Nanobody mutations at an interface with ribosome-binding factor A

Target, ribosome-binding factor A from Gammaproteobacteria: MPKDYPRSLRIAEQIHREIAVMLRDSINDPRVRDFAITEVVVNKDLSTAKVYYTPYTDTDHRAQLQAGLDSCAAHLRKELGRVLHVRCIPKLTFHFDDTTERSTRLEEILIKEKHNNISK

Starting nanobody: QVQLQESGGGLVQPGGSLRLSCAASGRGFRILDGSWFRQAPGKEREFVAVAAWRSGDTFYADSVQGRFTVSRDDAKNTVYLQMNSLKPEDTAVYYCAIHVLLYGEDSETYWGQGTQVTVSS

The two are predicted to dock like this:
Amino acid sequence: MPKDYPRSLRIAEQIHREIAVMLRDSINDPRVRDFAITEVVVNKDLSTAKVYYTPYTDTDHRAQLQAGLDSCAAHLRKELGRVLHVRCIPKLTFHFDDTTERSTRLEEILIKEKHNNISK
Amino acid sequence: QVQLQESGGGLVQPGGSLRLSCAASGRGFRILDGSWFRQAPGKEREFVAVAAWRSGDTFYADSVQGRFTVSRDDAKNTVYLQMNSLKPEDTAVYYCAIHVLLYGEDSETYWGQGTQVTVSS
Repeated sequence: MPKDYPRSLRIAEQIHREIAVMLRDSINDPRVRDFAITEVVVNKDLSTAKVYYTPYTDTDHRAQLQAGLDSCAAHLRKELGRVLHVRCIPKLTFHFDDTTERSTRLEEILIKEKHNNISK
Repeated sequence: QVQLQESGGGLVQPGGSLRLSCAASGRGFRILDGSWFRQAPGKEREFVAVAAWRSGDTFYADSVQGRFTVSRDDAKNTVYLQMNSLKPEDTAVYYCAIHVLLYGEDSETYWGQGTQVTVSS
């Protein structure tokens, strides 16, 4: 992106890359697994970062995954402080990405309908 | 893949208005943000405006703040740029840039071909 692209969007992309690596490689909580980070949204004043995620598999794990991510947020923020060159590190909050789930569900339904019609 | 269709450019008098549109089509993507850049002859491409899809937040370059409005239509996968109070210094080729999440975790930015906007008496 050109250098005058908004700073909050650039920092969001950097947080996305760094958090994805940290969650994969550095977090030992058994609840924190089988998910993807889909987007990071940093507010205009850089005080908060909303980290959106989607689990690979369904429902019963989702509440445990959310709790696990919440429990490591402060640690991840401290680790971000070592790689981000900003005066104040955004506070992290984790949010289930219902937009991704809804889009994926619709695509699965359409694929199944096409498959069923062909098989018939 | 993602294909972009830009429209809305042209010639306009100073003080006039134009509305640019950029529609993304294809499968297997979700838009993260839609933005507009511009490039005047002999200058580097510069940021104009961006609309973040999830939050609805908008950002503008100082040179267009208050005159231009970026917006999006989620249902049509379209980003718009409403340009009011146009000045000769707004003359440039305007490029749409659509930042998407592809299947899985890959992200990409797709660029339009560019739309000429000319502001002259």

The site took in the target's N-terminal loop (M1, P2, D4, Y5, P6), the helical stretch after it (L9, E13, H16), K44 in another loop, and a strand surface (T38, E39, V41, Y52) where E39 formed an acidic patch with D97. Numbering is sequential along each chain and follows no antibody scheme.

All structures and binding effects here were computed, not measured. Each trial mutated the best design so far, called the reference, and was compared with it.

Trial 1 combined R54V, T58D and F59Q in CDR2. R54 had made salt bridges to target E39 and D97 and lain against Y52, T58 had a backbone hydrogen bond to target K44, and F59 had covered target P6, L9 and K44. The predicted interface was less stable. No reliable binding pose emerged, and the loss could not be assigned to one mutation.

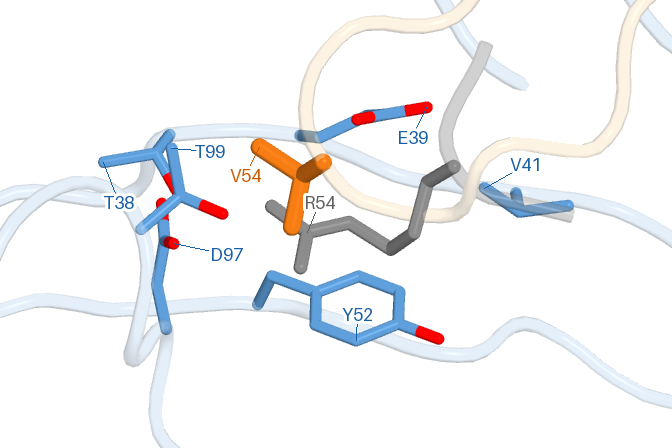
R54V near target E39, Y52 and D97, with the old side chain gray, the new one orange and target residues blue. These views use one predicted model apiece and draw its polar contacts as dashes; the text follows the consensus of the predictions, so the two can differ.

Trial 2 made R54L alone, replacing the arginine that bridged target E39 and D97. Predicted binding got much worse, and the model could not place the nanobody with confidence. Leucine keeps some hydrophobic bulk but cannot pair with carboxylates, which probably explained the loss.

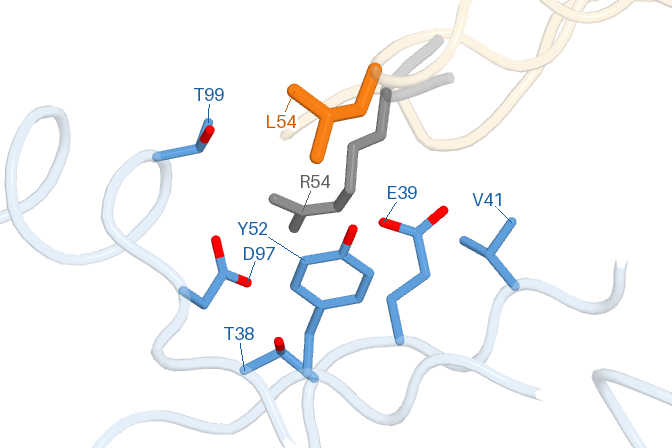
R54L laid onto the reference pose, near target E39, Y52 and D97.

Trial 3 made D33A, D57R and E105Y. D33 had hydrogen-bonded to target Y5, D57 had rested against target K44, and E105 had no consistent partner. The computed effect was strongly unfavorable, leaving the pose uncertain. An arginine beside the target's lysine may have been repelled, though that mutation was not tested alone.

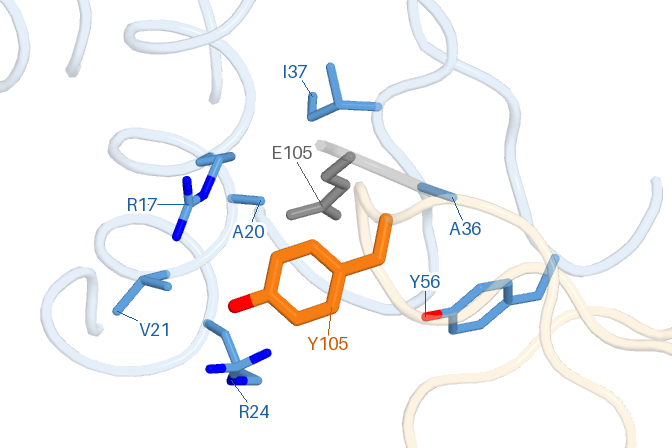
E105Y near target A20, R24, A36 and I37.

Trial 4 made only E105N, at that unpartnered CDR3 position. Predicted affinity went up, and this variant became the reference. N105 just grazed target A36, I37 and T38. Elsewhere, binder S35 gained packing against target Y5, while binder H99 lost its packing against target E13. Shedding a negative charge near a partly acidic surface may have helped, but the contacts gave no clear explanation.

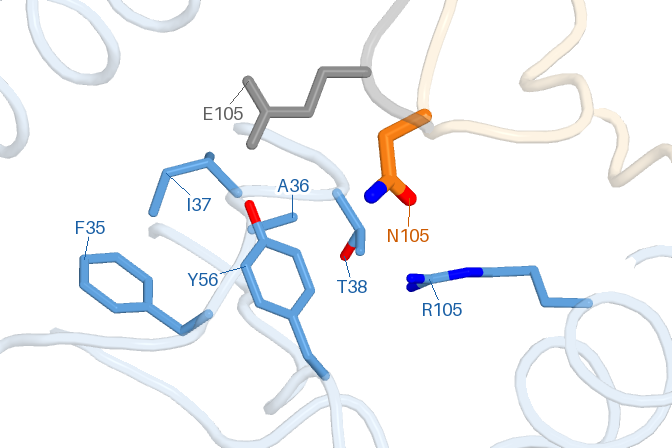
E105N near target A36, I37 and T38.

Trial 5 combined V50F, R54F and S107K. V50 had sat against target Y5, P6 and L9, R54 had held the acidic patch, and S107 had brushed target E13. Expected affinity fell far below that of the reference, with no dependable pose. Lost salt bridges were a likely cause, and the larger ring at position 50 may have added crowding.

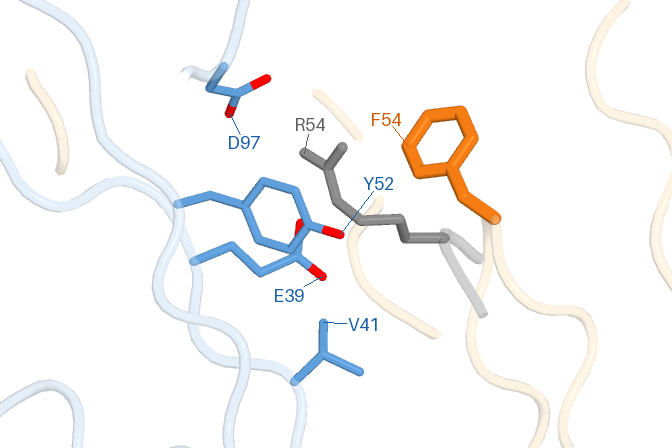
R54F laid onto the reference pose, near target E39, V41, Y52 and D97.

Trial 6 made F29Y and R30N in CDR1. F29 had no lasting contact, while R30 had a salt bridge to target D97. The pair appeared beneficial to modelled binding and was carried forward. Y29 lightly touched target E101, N30 lay against target R102, and binder L101 picked up target H16. These contacts may have outweighed the lost salt bridge, but neither mutation could be credited separately.

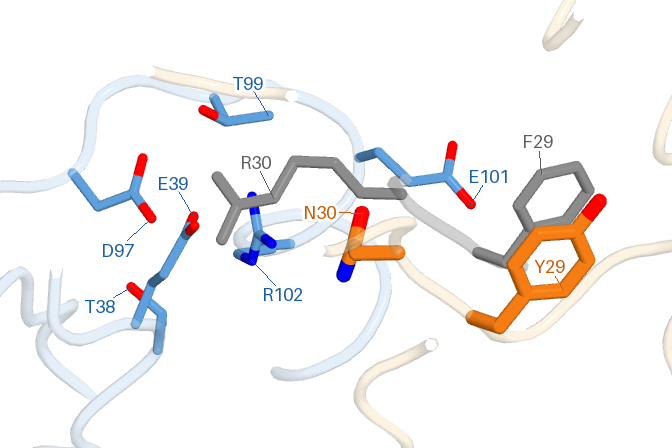
R30N and F29Y near target D97, E101 and R102.

Trial 7 made Y29G, D57N and H99Y. Y29 had skimmed target E101, D57 had leaned on target K44, and H99 had touched target M1 and hydrogen-bonded to E13. The interface was predicted to be far less stable, and its geometry was unresolved. Tyrosine may have fitted poorly in the histidine's place, or glycine may have loosened CDR1.

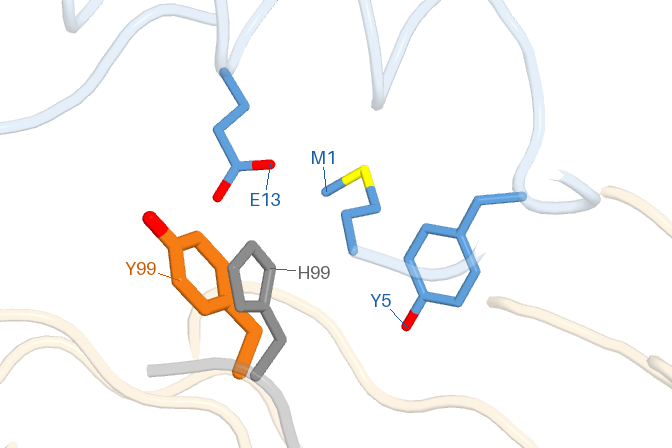
H99Y laid onto the reference pose, near target M1, Y5 and E13.

Trial 8 combined N30S, L32G and F59Y. N30 had contacted target R102, L32 target E39, and F59 target P6, L9 and K44. Computed binding got worse. Y59 kept the ring's contacts and added a hydrogen bond to target S8, but S30 and G32 had no steady partners. The pose shifted, binder D33 and S35 lost their hydrogen bonds to target Y5, and D33 came close to the like charge of target E39. The disturbance in CDR1 plausibly cost more than the new bond returned.

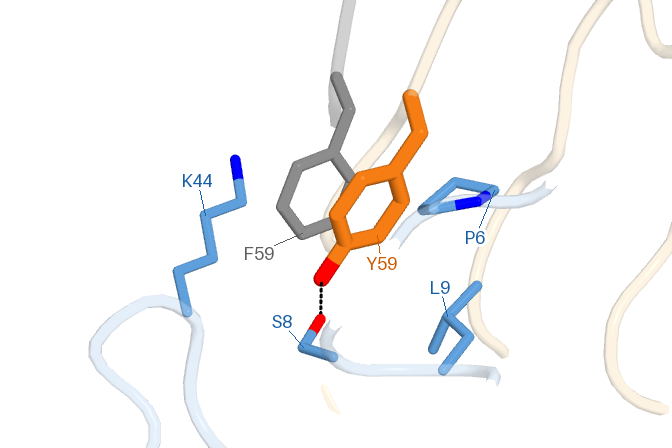
F59Y near target P6, S8, L9 and K44.

Trial 9 made N30R and E108S. N30 had lain against target R102, and E108 had no regular contact. The predicted effect was about neutral, so the reference stayed. R30 formed salt bridges to target E39 and D97 but also sat near the positive target R102, so attraction and repulsion may have cancelled. S108 found no partner.

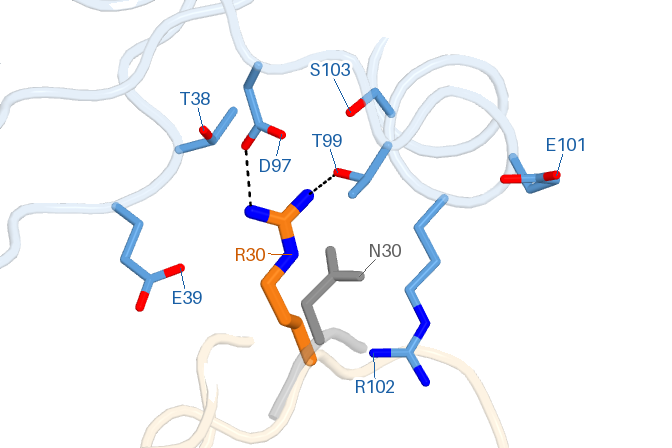
N30R near target E39, D97 and R102.

Trial 10 made N30Q and R54K. N30 had touched target R102, and R54, also near that residue, had bridged target E39 and D97. Predicted affinity went sharply down, and no trustworthy pose was found. Both swaps preserved charge, which suggested that position 54 needed arginine's reach and forked hydrogen bonding, although N30Q may have shared the blame.

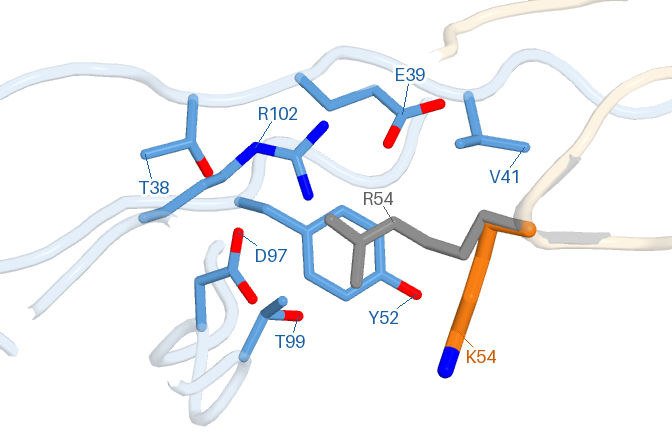
R54K laid onto the reference pose, near target E39, D97 and R102.

Trial 11 paired R54N with F59Y, changing the arginine on the acidic patch and the ring over target P6, L9 and K44. Relative to the reference, modelled affinity fell steeply, with no settled pose. A short, neutral asparagine could not replace the salt bridges and was the likelier cause, but F59Y was never tested alone.

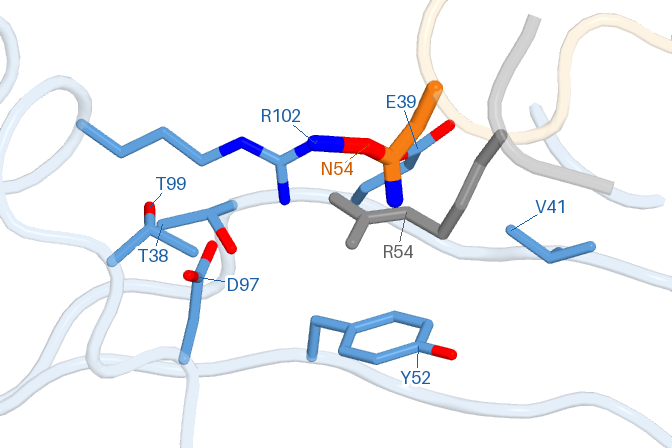
R54N near target E39, Y52 and D97.

Trial 12 made F59V alone, at the same contact with target P6, L9 and K44. It appeared highly detrimental to predicted binding, and the complex could not be modelled reliably. Valine is hydrophobic too, but was probably too small to span the proline, the leucine and the lysine's aliphatic stem.

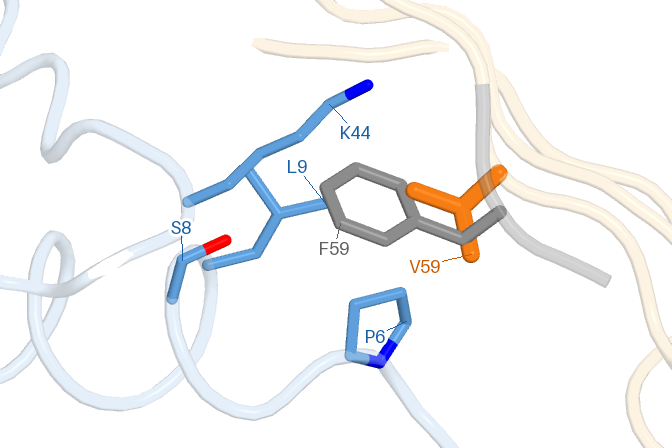
F59V near target P6, S8, L9 and K44.

Trial 13 combined N30R, D33A and E108S. N30 had rested on target R102, D33 had both touched and hydrogen-bonded to target Y5, and E108 had no consistent partner. The predicted interface was more stable, and all three mutations entered the reference. R30 bridged target E39 and D97 and hydrogen-bonded to T38, A33 stayed against target Y5, and S108 remained unpartnered. Binder R54, H99 and T109 gained contacts with target V41, Y5 and P2, respectively, while binder F47 lost its backbone hydrogen bond to target D4 and its contact with P6.

Only D33A separated this variant from trial 9, so it made the difference in this background. Removing a carboxylate from beside an aromatic ring, not far from target E39, was plausibly worth more than its hydrogen bond. That would point to the accompanying mutations, or the different background, for the loss in trial 3.

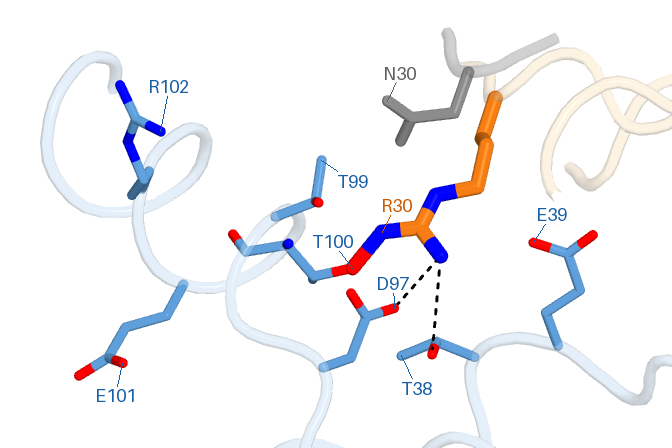
N30R near target T38, E39, D97 and R102.

Trial 14 made L32G, A33M and D57M, at residues that had packed against target E39, Y5 and K44, respectively. Expected binding got far worse, and the pose was indeterminate. Glycine may have removed useful packing, as in trial 8, and either methionine may have been too long for its space.

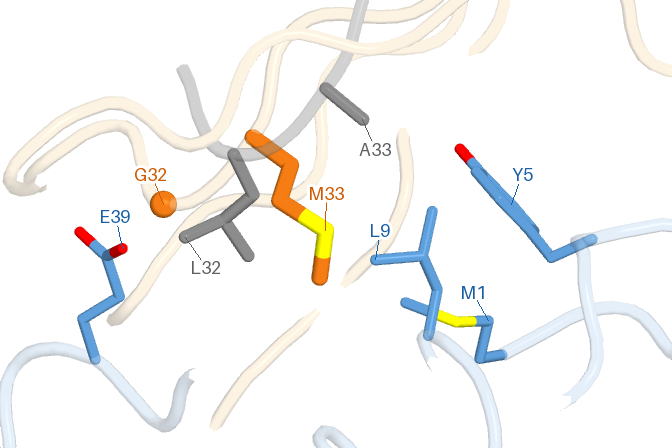
A33M and L32G near target M1, Y5, L9 and E39.

Trial 15 made Y103D alone, replacing a CDR3 tyrosine that had hydrogen-bonded to target E107. The computed effect on binding was strongly unfavorable. D103 made no lasting contact, probably because aspartate was both too short to reach the glutamate and of the same charge.

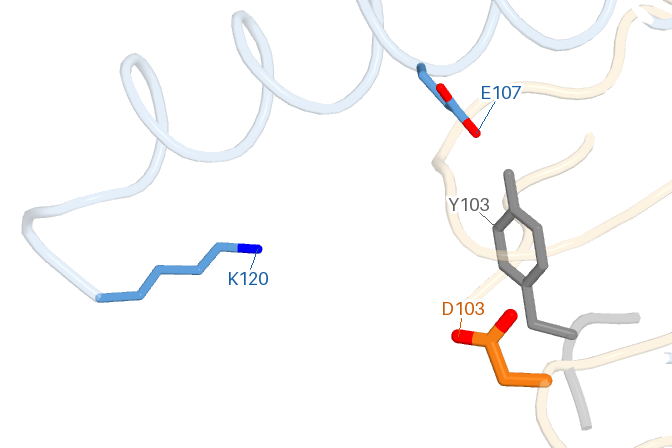
Y103D near target E107 and K120.

Trial 16 made T58S and S107A. T58 had a backbone hydrogen bond to target K44, and in this reference S107 had a hydrogen bond to target E13. Predicted affinity went down a long way. Both bonds gave way to glancing contacts, binder A33 came off target Y5, and binder N105 lost a hydrogen bond to target H16. Threonine's branching may have held the backbone in position, and alanine lacks serine's hydroxyl, but the two effects were not separated.

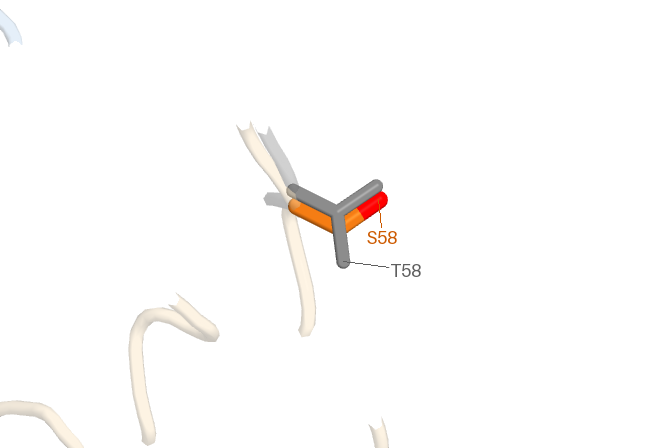
T58S, with no target residue close enough to be drawn.

The best design overall came from trial 13 and was predicted to bind far better than the start. It carried F29Y, D33A, E105N and E108S, with position 30 back at its original arginine.

Final nanobody: QVQLQESGGGLVQPGGSLRLSCAASGRGYRILAGSWFRQAPGKEREFVAVAAWRSGDTFYADSVQGRFTVSRDDAKNTVYLQMNSLKPEDTAVYYCAIHVLLYGNDSSTYWGQGTQVTVSS

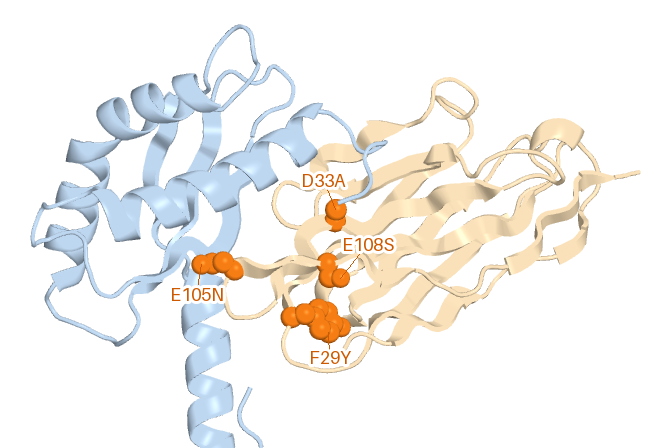
The whole final complex, with the target pale blue, the binder pale orange and side chains that differ from the start as orange spheres.

The predictions favored a binder that met the target's E39 and D97 with arginine, above all at position 54. Every variant that replaced R54 fared worse, even the one with lysine. Position 30 was more forgiving, with arginine and asparagine each appearing in improved designs. On the target's P6 and K44, the preferred residue was phenylalanine at 59. Target Y5 was surrounded by binder S35, F37, F47, V50 and H99, and a small, neutral alanine at 33 suited it better than aspartate in the final background.

In CDR3, the predictions favored neutral asparagine over glutamate at 105, near target H16, along with hydrogen-bond donors for the target's glutamates: Y103 for E107, and H99 and S107 for E13. The clearest things to avoid were a hydrophobic replacement at 54, a small side chain at 59 and an acid at 103. On the weaker evidence of combined mutations, the predictions also favored leaving binder L32, D57 and T58 in place.